# Side-chain swaps in a minibinder against an mRNA interferase

A proline, set in a loop between a glutamate and a leucine, marks the site considered here on an mRNA interferase from Pseudomonadota. The binder is a helical miniprotein of 63 residues. Every structure and every change in binding described below comes from prediction rather than measurement.

Target sequence: MRRGEIWIGNLNPNRGSEIGKIRPVLILQADFLTDQGEPTIVVLPLSTQVRKSKEPLHVTIPARDRLRQACQVMPEQPRTLDRRRLADGPVTKLTLEEMSSVEKSFKAVTGLL

Starting binder: MSEEEISRELERYFTRYVNEKGLEEKLKDKEDRISIMLAFLIIMNDKGFSARAIERYLRKKFS

Predicted complex (target, then binder):
């Protein structure tokens, strides 16, 4: 499990307007923290609905490897998941350009620009 | 550039962005409008505008 990989995450149960379901998630957590045995992983969920009007806030990842359809990373929906909620990975890995776009959007969402 | 000049440039870019992407109806929906505003922030920050200046423009426009 490395930063930039897509895994399958169980986001249930959710509260209010939180994103739920079992869906692809991007590993955003620093590899150093993961390597120290941190029991939780910071992730960004993916939507299987590709909406161009959501770009560049959402980052589109084309179908490739075990990712069977195009999806969009949702940087405004960060979650922290127990490691046991992550399975079936790596499905694919983001390119450096894709990861740079996610990081830019996450900075905008978190006020770090 | 003065604050007024920056604001005029941002208004030109925003008007063009909305028109070219056909976003007029989407701006009527709050959730879509918020997403469009964040998208515009990302786009314009990449062009060298400060996040603070862009946010100030957007607050004024949608107040």
């Amino acid at each position: 499990m490395r930063r930039g990989e897509i895994w399958i995450g169980n986001l249930n149960p959710n509260r209010g307007s939180e994103i739920g379901k079992i869906r692809p998630v991007l590993i955003l957590q620093a590899d150093f923290l993961t390597d120290q045995g941190e029991p939780t992983i910071v992730v960004l969920p993916l939507s299987t609905q590709v909406r161009k009007s959501k770009e560049p806030l959402h980052v589109t990842i084309p179908a490739r490897d075990r990712l069977r359809q195009a999806c969009q990373v949702m940087p405004e929906q960060p979650r922290t998941l127990d490691r046991r909620r992550l399975a079936d990975g790596p499905v694919t890995k983001l390119t450096l350009e894709e990861m740079s776009s996610v990081e830019k959007s996450f900075k905008a969402v978190t006020g770090l620009l | 550039m003065s604050e007024e000049e920056i604001s005029r440039e941002l208004e030109r870019y925003f008007t063009r962005y909305v028109n070219e992407k056909g976003l007029e109806e989407k701006l009527k929906d709050k959730e879509d409008r918020i997403s469009i505003m964040l998208a515009f922030l990302i786009i314009m920050n990449d062009k060298g505008f400060s996040a603070r200046a862009i946010e100030r423009y957007l607050r004024k426009k949608f107040s």

The proline is target P56. In the starting model, the binder's third helix lies across its loop and reaches the target helix bearing K104, S105 and A108. Each candidate makes one swap in the running best, which is initially the starting binder.

1. Predicted affinity following N45->I turns out far lower. In the third helix, binder N45 hydrogen-bonds to target K104 and rests against both K104 and L113. With isoleucine, no reliable complex is modelled. The branched hydrocarbon cannot make that hydrogen bond and may also fit poorly, so asparagine stays.

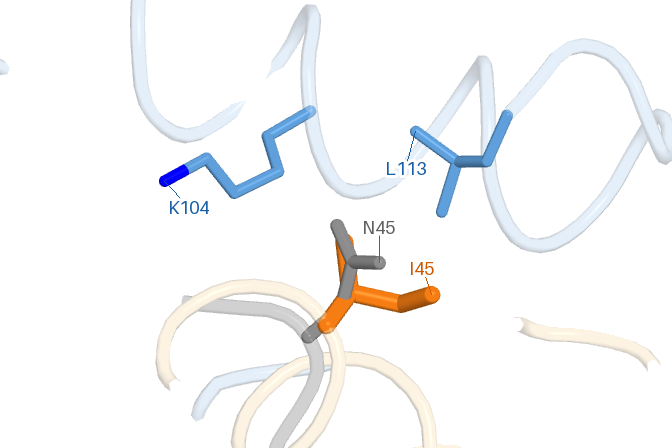
Binder swap N45->I beside target K104 and L113, with the old side chain gray, the new one orange and target residues blue. The close-ups each come from a single predicted structure, whose polar contacts are dashed; the text follows the consensus of the predictions, so the two can differ.

2. The computed verdict on R8->A is essentially unchanged binding. Neither arginine nor alanine makes lasting contact with the target from this position in the binder's first helix, which probably explains the indifference. The swap is not kept.

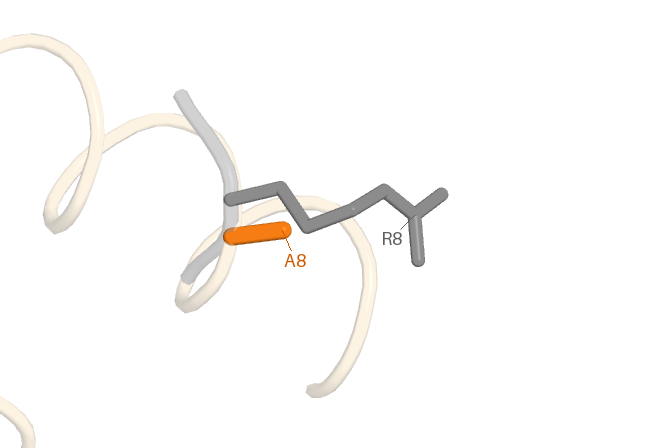
Binder swap R8->A, with no target residue near enough to draw.

3. Modelled affinity after A39->L stands far below that of the running best. Binder A39, in the third helix, only grazes target E55, P56 and L57, and leucine leaves the binder without a dependable placement. There is probably too little room against the loop for so large a side chain.

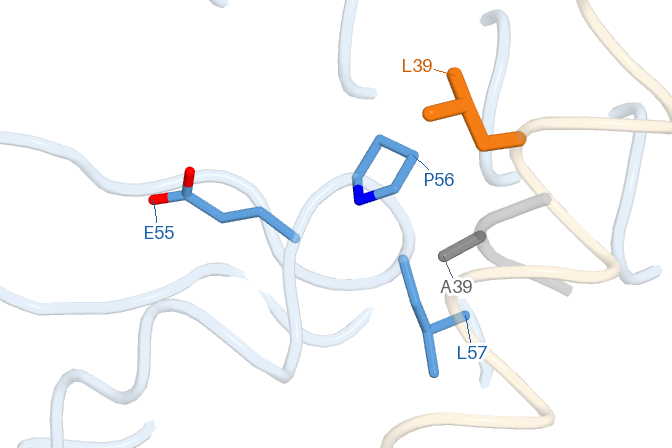
Binder swap A39->L with target E55, P56 and L57.

4. If D46->R were made, binding would probably be compromised. Binder D46, also in the third helix, forms a salt bridge with target K104, whereas the arginine variant has no clear predicted binding mode. The likely cause is that an attraction to the lysine becomes a repulsion.

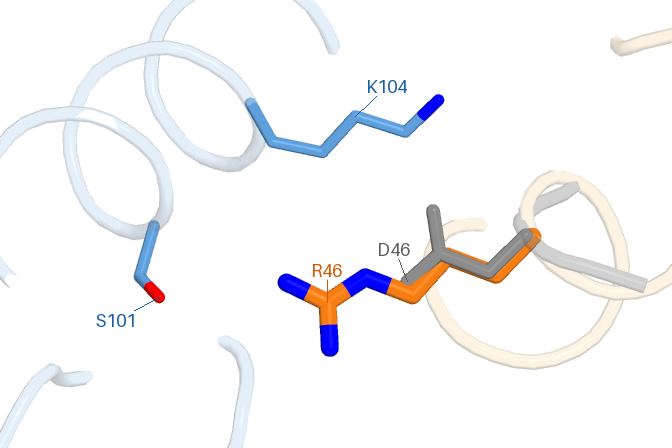
Binder swap D46->R with target S101 and K104.

5. Computationally, the binder carrying A39->V binds comparably to the running best. Valine leans on target E55 in place of alanine's light touch along the loop, while binder N45 loses its packing against target K104. Gain and loss may cancel, and alanine is retained.

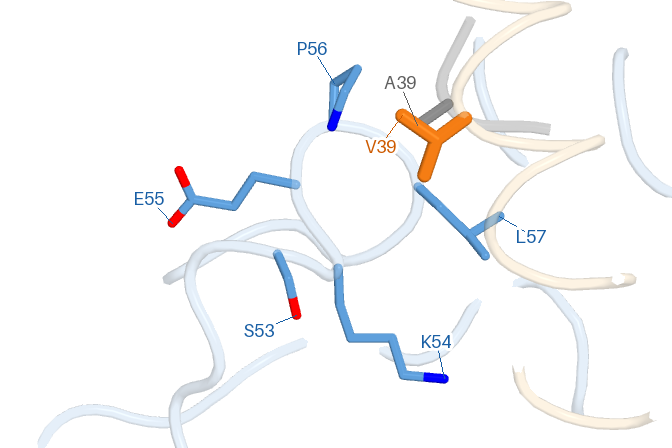
Binder swap A39->V beside the target stretch from S53 to L57.

6. A39->S gives a better binder in the prediction. Where alanine merely brushes the loop, serine hydrogen-bonds to the backbone of target E55 and L57 and sits against P56. Its hydroxyl appears to supply a partner for the loop's polar main chain while adding very little bulk. This candidate becomes the running best.

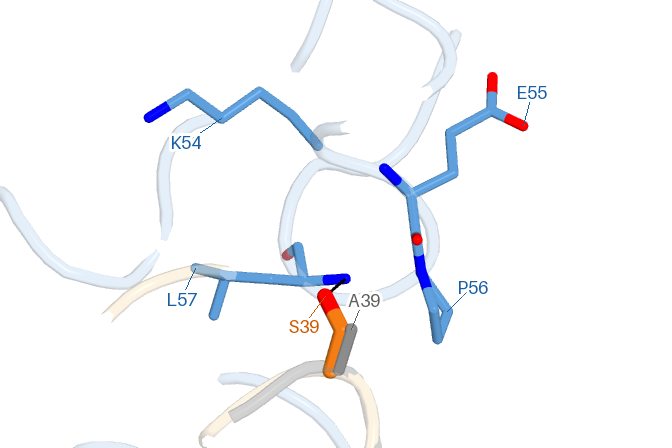
Binder swap A39->S with target K54, E55, P56 and L57.

7. Predicted affinity following I36->T turns out about the same. Although binder position 36 belongs to the third helix, neither isoleucine nor threonine engages the target consistently. A residue can lie on the binding helix without being part of the interface. Isoleucine stays.

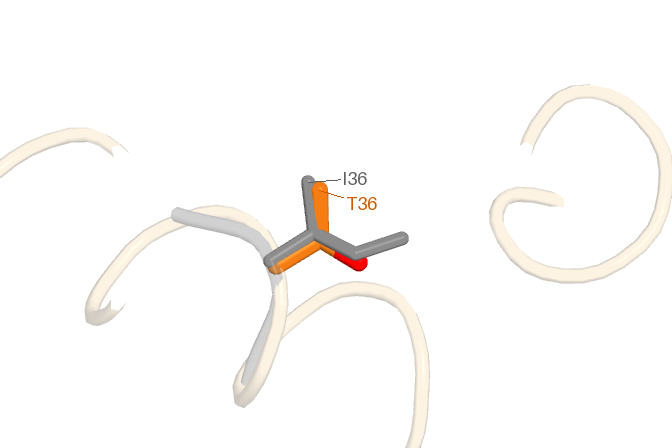
Binder swap I36->T, with no target residue within drawing distance.

8. The computed verdict on N45->Q is greatly reduced binding. Glutamine keeps the amide with which binder N45 meets target K104, but carries it one carbon farther out, and no trustworthy complex results. Since isoleucine also fares badly, the spot beside target K104 and L113 seems to need both asparagine's polarity and its length.

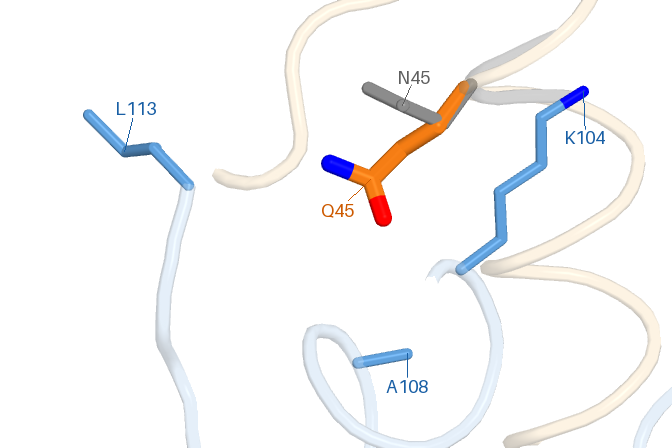
Binder swap N45->Q with target K104, A108 and L113.

9. Modelled affinity after K26->D stands above that of the running best. Binder K26, in the second helix, lies against target S53, which aspartate only skims in this model, so packing does not explain the gain. Charge may: in the starting model the lysine sits near the positive target R51, and an acid would relieve that repulsion. D26 is carried forward with S39.

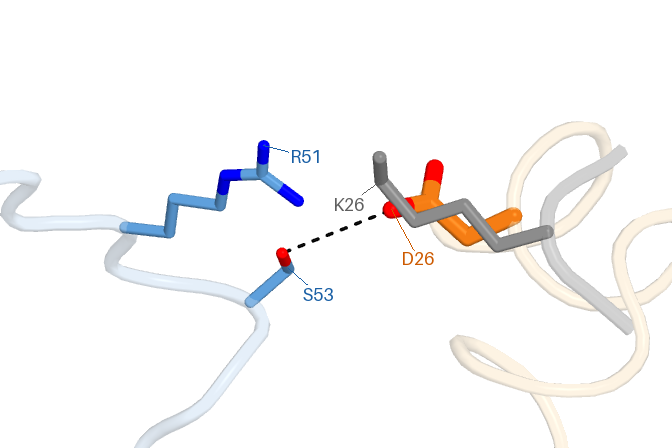
Binder swap K26->D with target R51 and S53.

10. If S39->F were made, binding would probably be severely compromised. Phenylalanine lacks the hydroxyl that bonds to the backbone of target E55 and L57, and the binder can no longer be placed with confidence. As with leucine, the side chain is presumably too large for the space beside target P56.

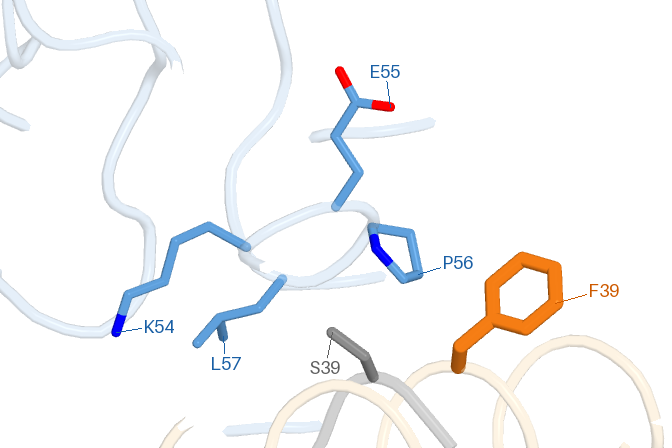
Binder swap S39->F with target K54, E55, P56 and L57.

11. Computationally, the binder carrying S35->A binds about as well as the running best. Binder S35, in the third helix, both hydrogen-bonds to target K54 and packs against it, while alanine keeps only the packing. That hydrogen bond seems to be worth little, perhaps because water can replace it. The swap is not adopted.

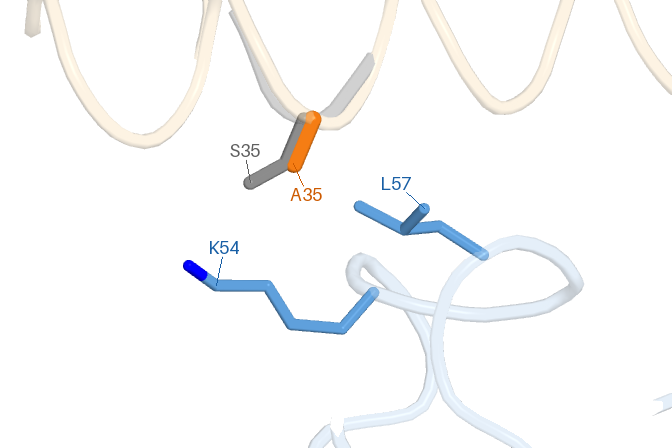
Binder swap S35->A with target K54 and L57.

12. L38->R yields a far worse binder in the prediction. Binder L38 makes a hydrophobic contact from the third helix to target L57, and with arginine no convincing complex emerges. Pressing a charged group against a leucine probably costs it water without offering a polar partner in return.

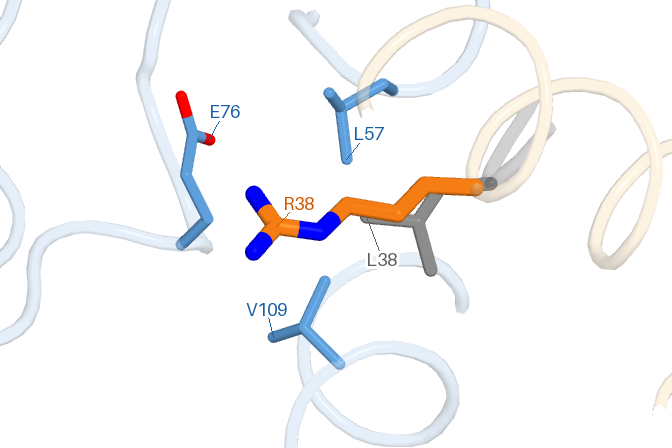
Binder swap L38->R with target L57, E76 and V109.

13. Predicted affinity following S35->H turns out higher. Histidine preserves the hydrogen bond and packing that serine makes with target K54, and its ring also reaches target L57. Neither serine nor alanine makes this added contact, so it is the likely source of the gain. H35 joins D26 and S39 in the running best.

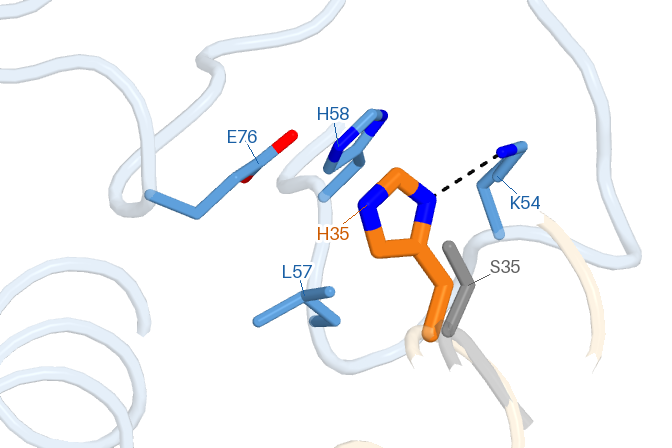
Binder swap S35->H with target K54, L57, H58 and E76.

14. The computed verdict on N19->K is no appreciable change in binding. Position 19, in the binder's first helix, has no persistent contact with the target before or after the swap. The added charge is probably too remote to matter, and asparagine is retained.

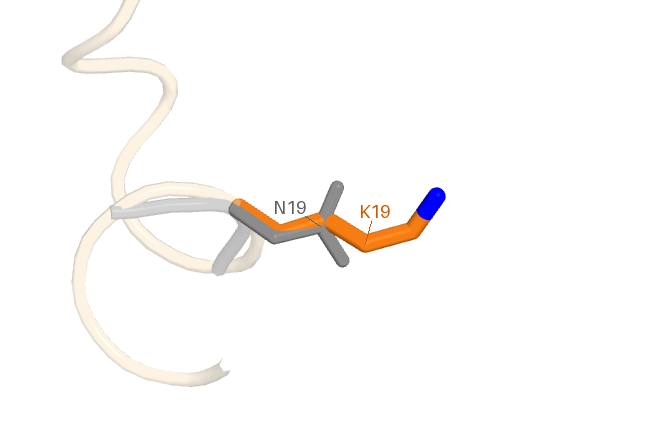
Binder swap N19->K, with no target residue close enough to show.

15. Modelled affinity after D46->L stands below that of the running best. Leucine still lies against target K104, but the salt bridge is gone, and binder N45 also loses its packing on that lysine. Together with the arginine result, this suggests that position 46 needs its negative charge and that contact alone is no substitute.

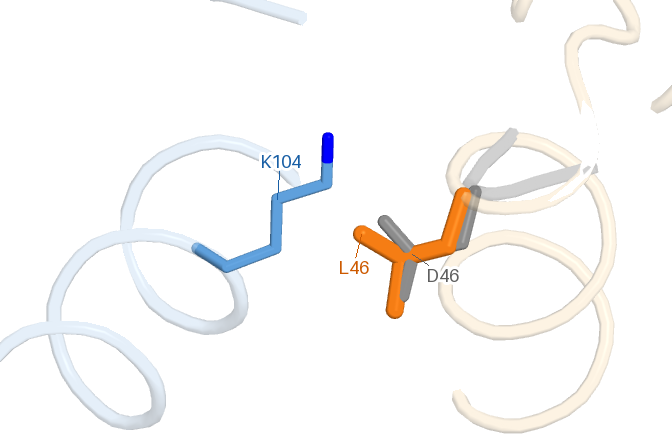
Binder swap D46->L with target K104.

16. If L41->A were made, binding would probably be weakened. Binder L41, in the third helix, only brushes target A108 and L113, and alanine makes no stable contact. Such light contacts hardly account for the loss. The leucine may also shield the edge of the interface or support the binder's own fold, and it is kept.

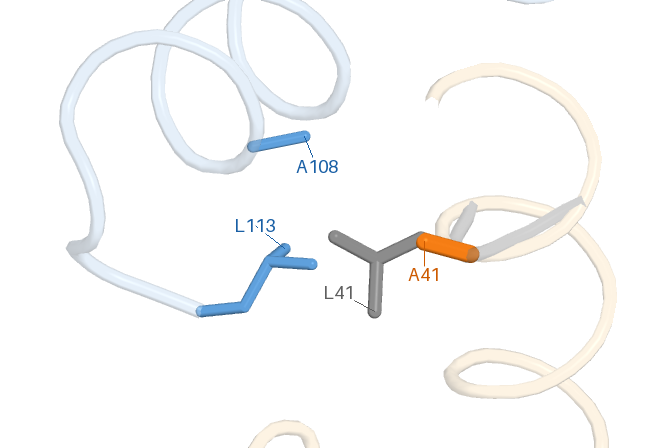
Binder swap L41->A with target A108 and L113.

17. Computationally, the binder carrying D32->K binds far less well than the running best. Binder D32, in the third helix, forms salt bridges with target R51 and K54, while lysine holds no contact. Binder L23 and D26 also lose their respective packing and hydrogen bond with target S53, and binder H35 stops packing against target K54. Repulsion plausibly loosens this whole end of the interface, and aspartate stays.

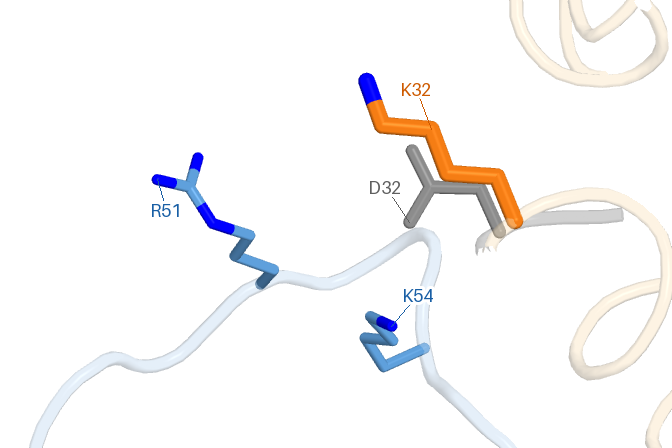
Binder swap D32->K with target R51 and K54.

The best design of the series is candidate 13, which carries K26->D/S35->H/A39->S. It is predicted to bind far better than the starting binder, and its interface is modelled with confidence.

Final binder: MSEEEISRELERYFTRYVNEKGLEEDLKDKEDRIHIMLSFLIIMNDKGFSARAIERYLRKKFS

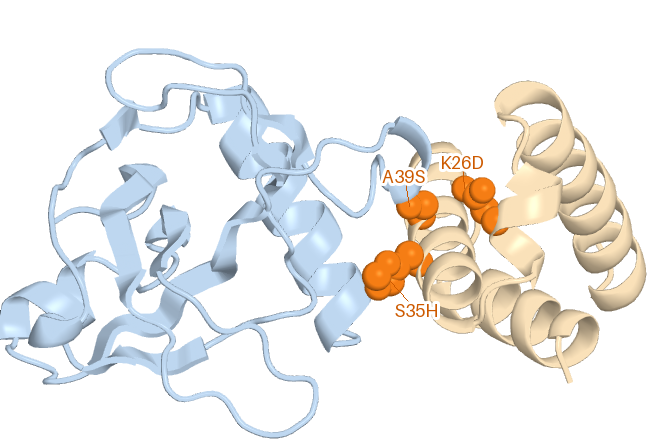
The final complex, with the target pale blue, the binder pale orange and the side chains of K26->D/S35->H/A39->S as orange spheres.

At the target's proline loop, the predictions favor a small hydrogen-bonding side chain flanked by hydrophobic ones. Binder S39 bonds to the backbone of target E55 and L57. Alanine and valine are tolerated there but do less, and leucine and phenylalanine should be avoided. Around it, binder L38, I42 and I43 cover target P56 and L57, with I42 extending to target S105 and A108. Arginine is strongly disfavored at 38, while the case for I42 and I43 rests on modelled contacts alone. At binder position 35, the preferred residue is histidine, which spans target K54 and L57.

On either side of the loop, the predictions favor acids opposite the target's basic residues: binder D32 against target R51 and K54, binder D26 beside target S53, and binder D46 against target K104. Positive charge is disfavored at each. Near target K104 and L113, binder position 45 needs the short amide of asparagine, which neither isoleucine nor glutamine replaces, and position 41 does better with leucine than alanine. The swaps tried at binder positions 8, 19 and 36, which lack lasting target contacts, leave predicted binding about the same.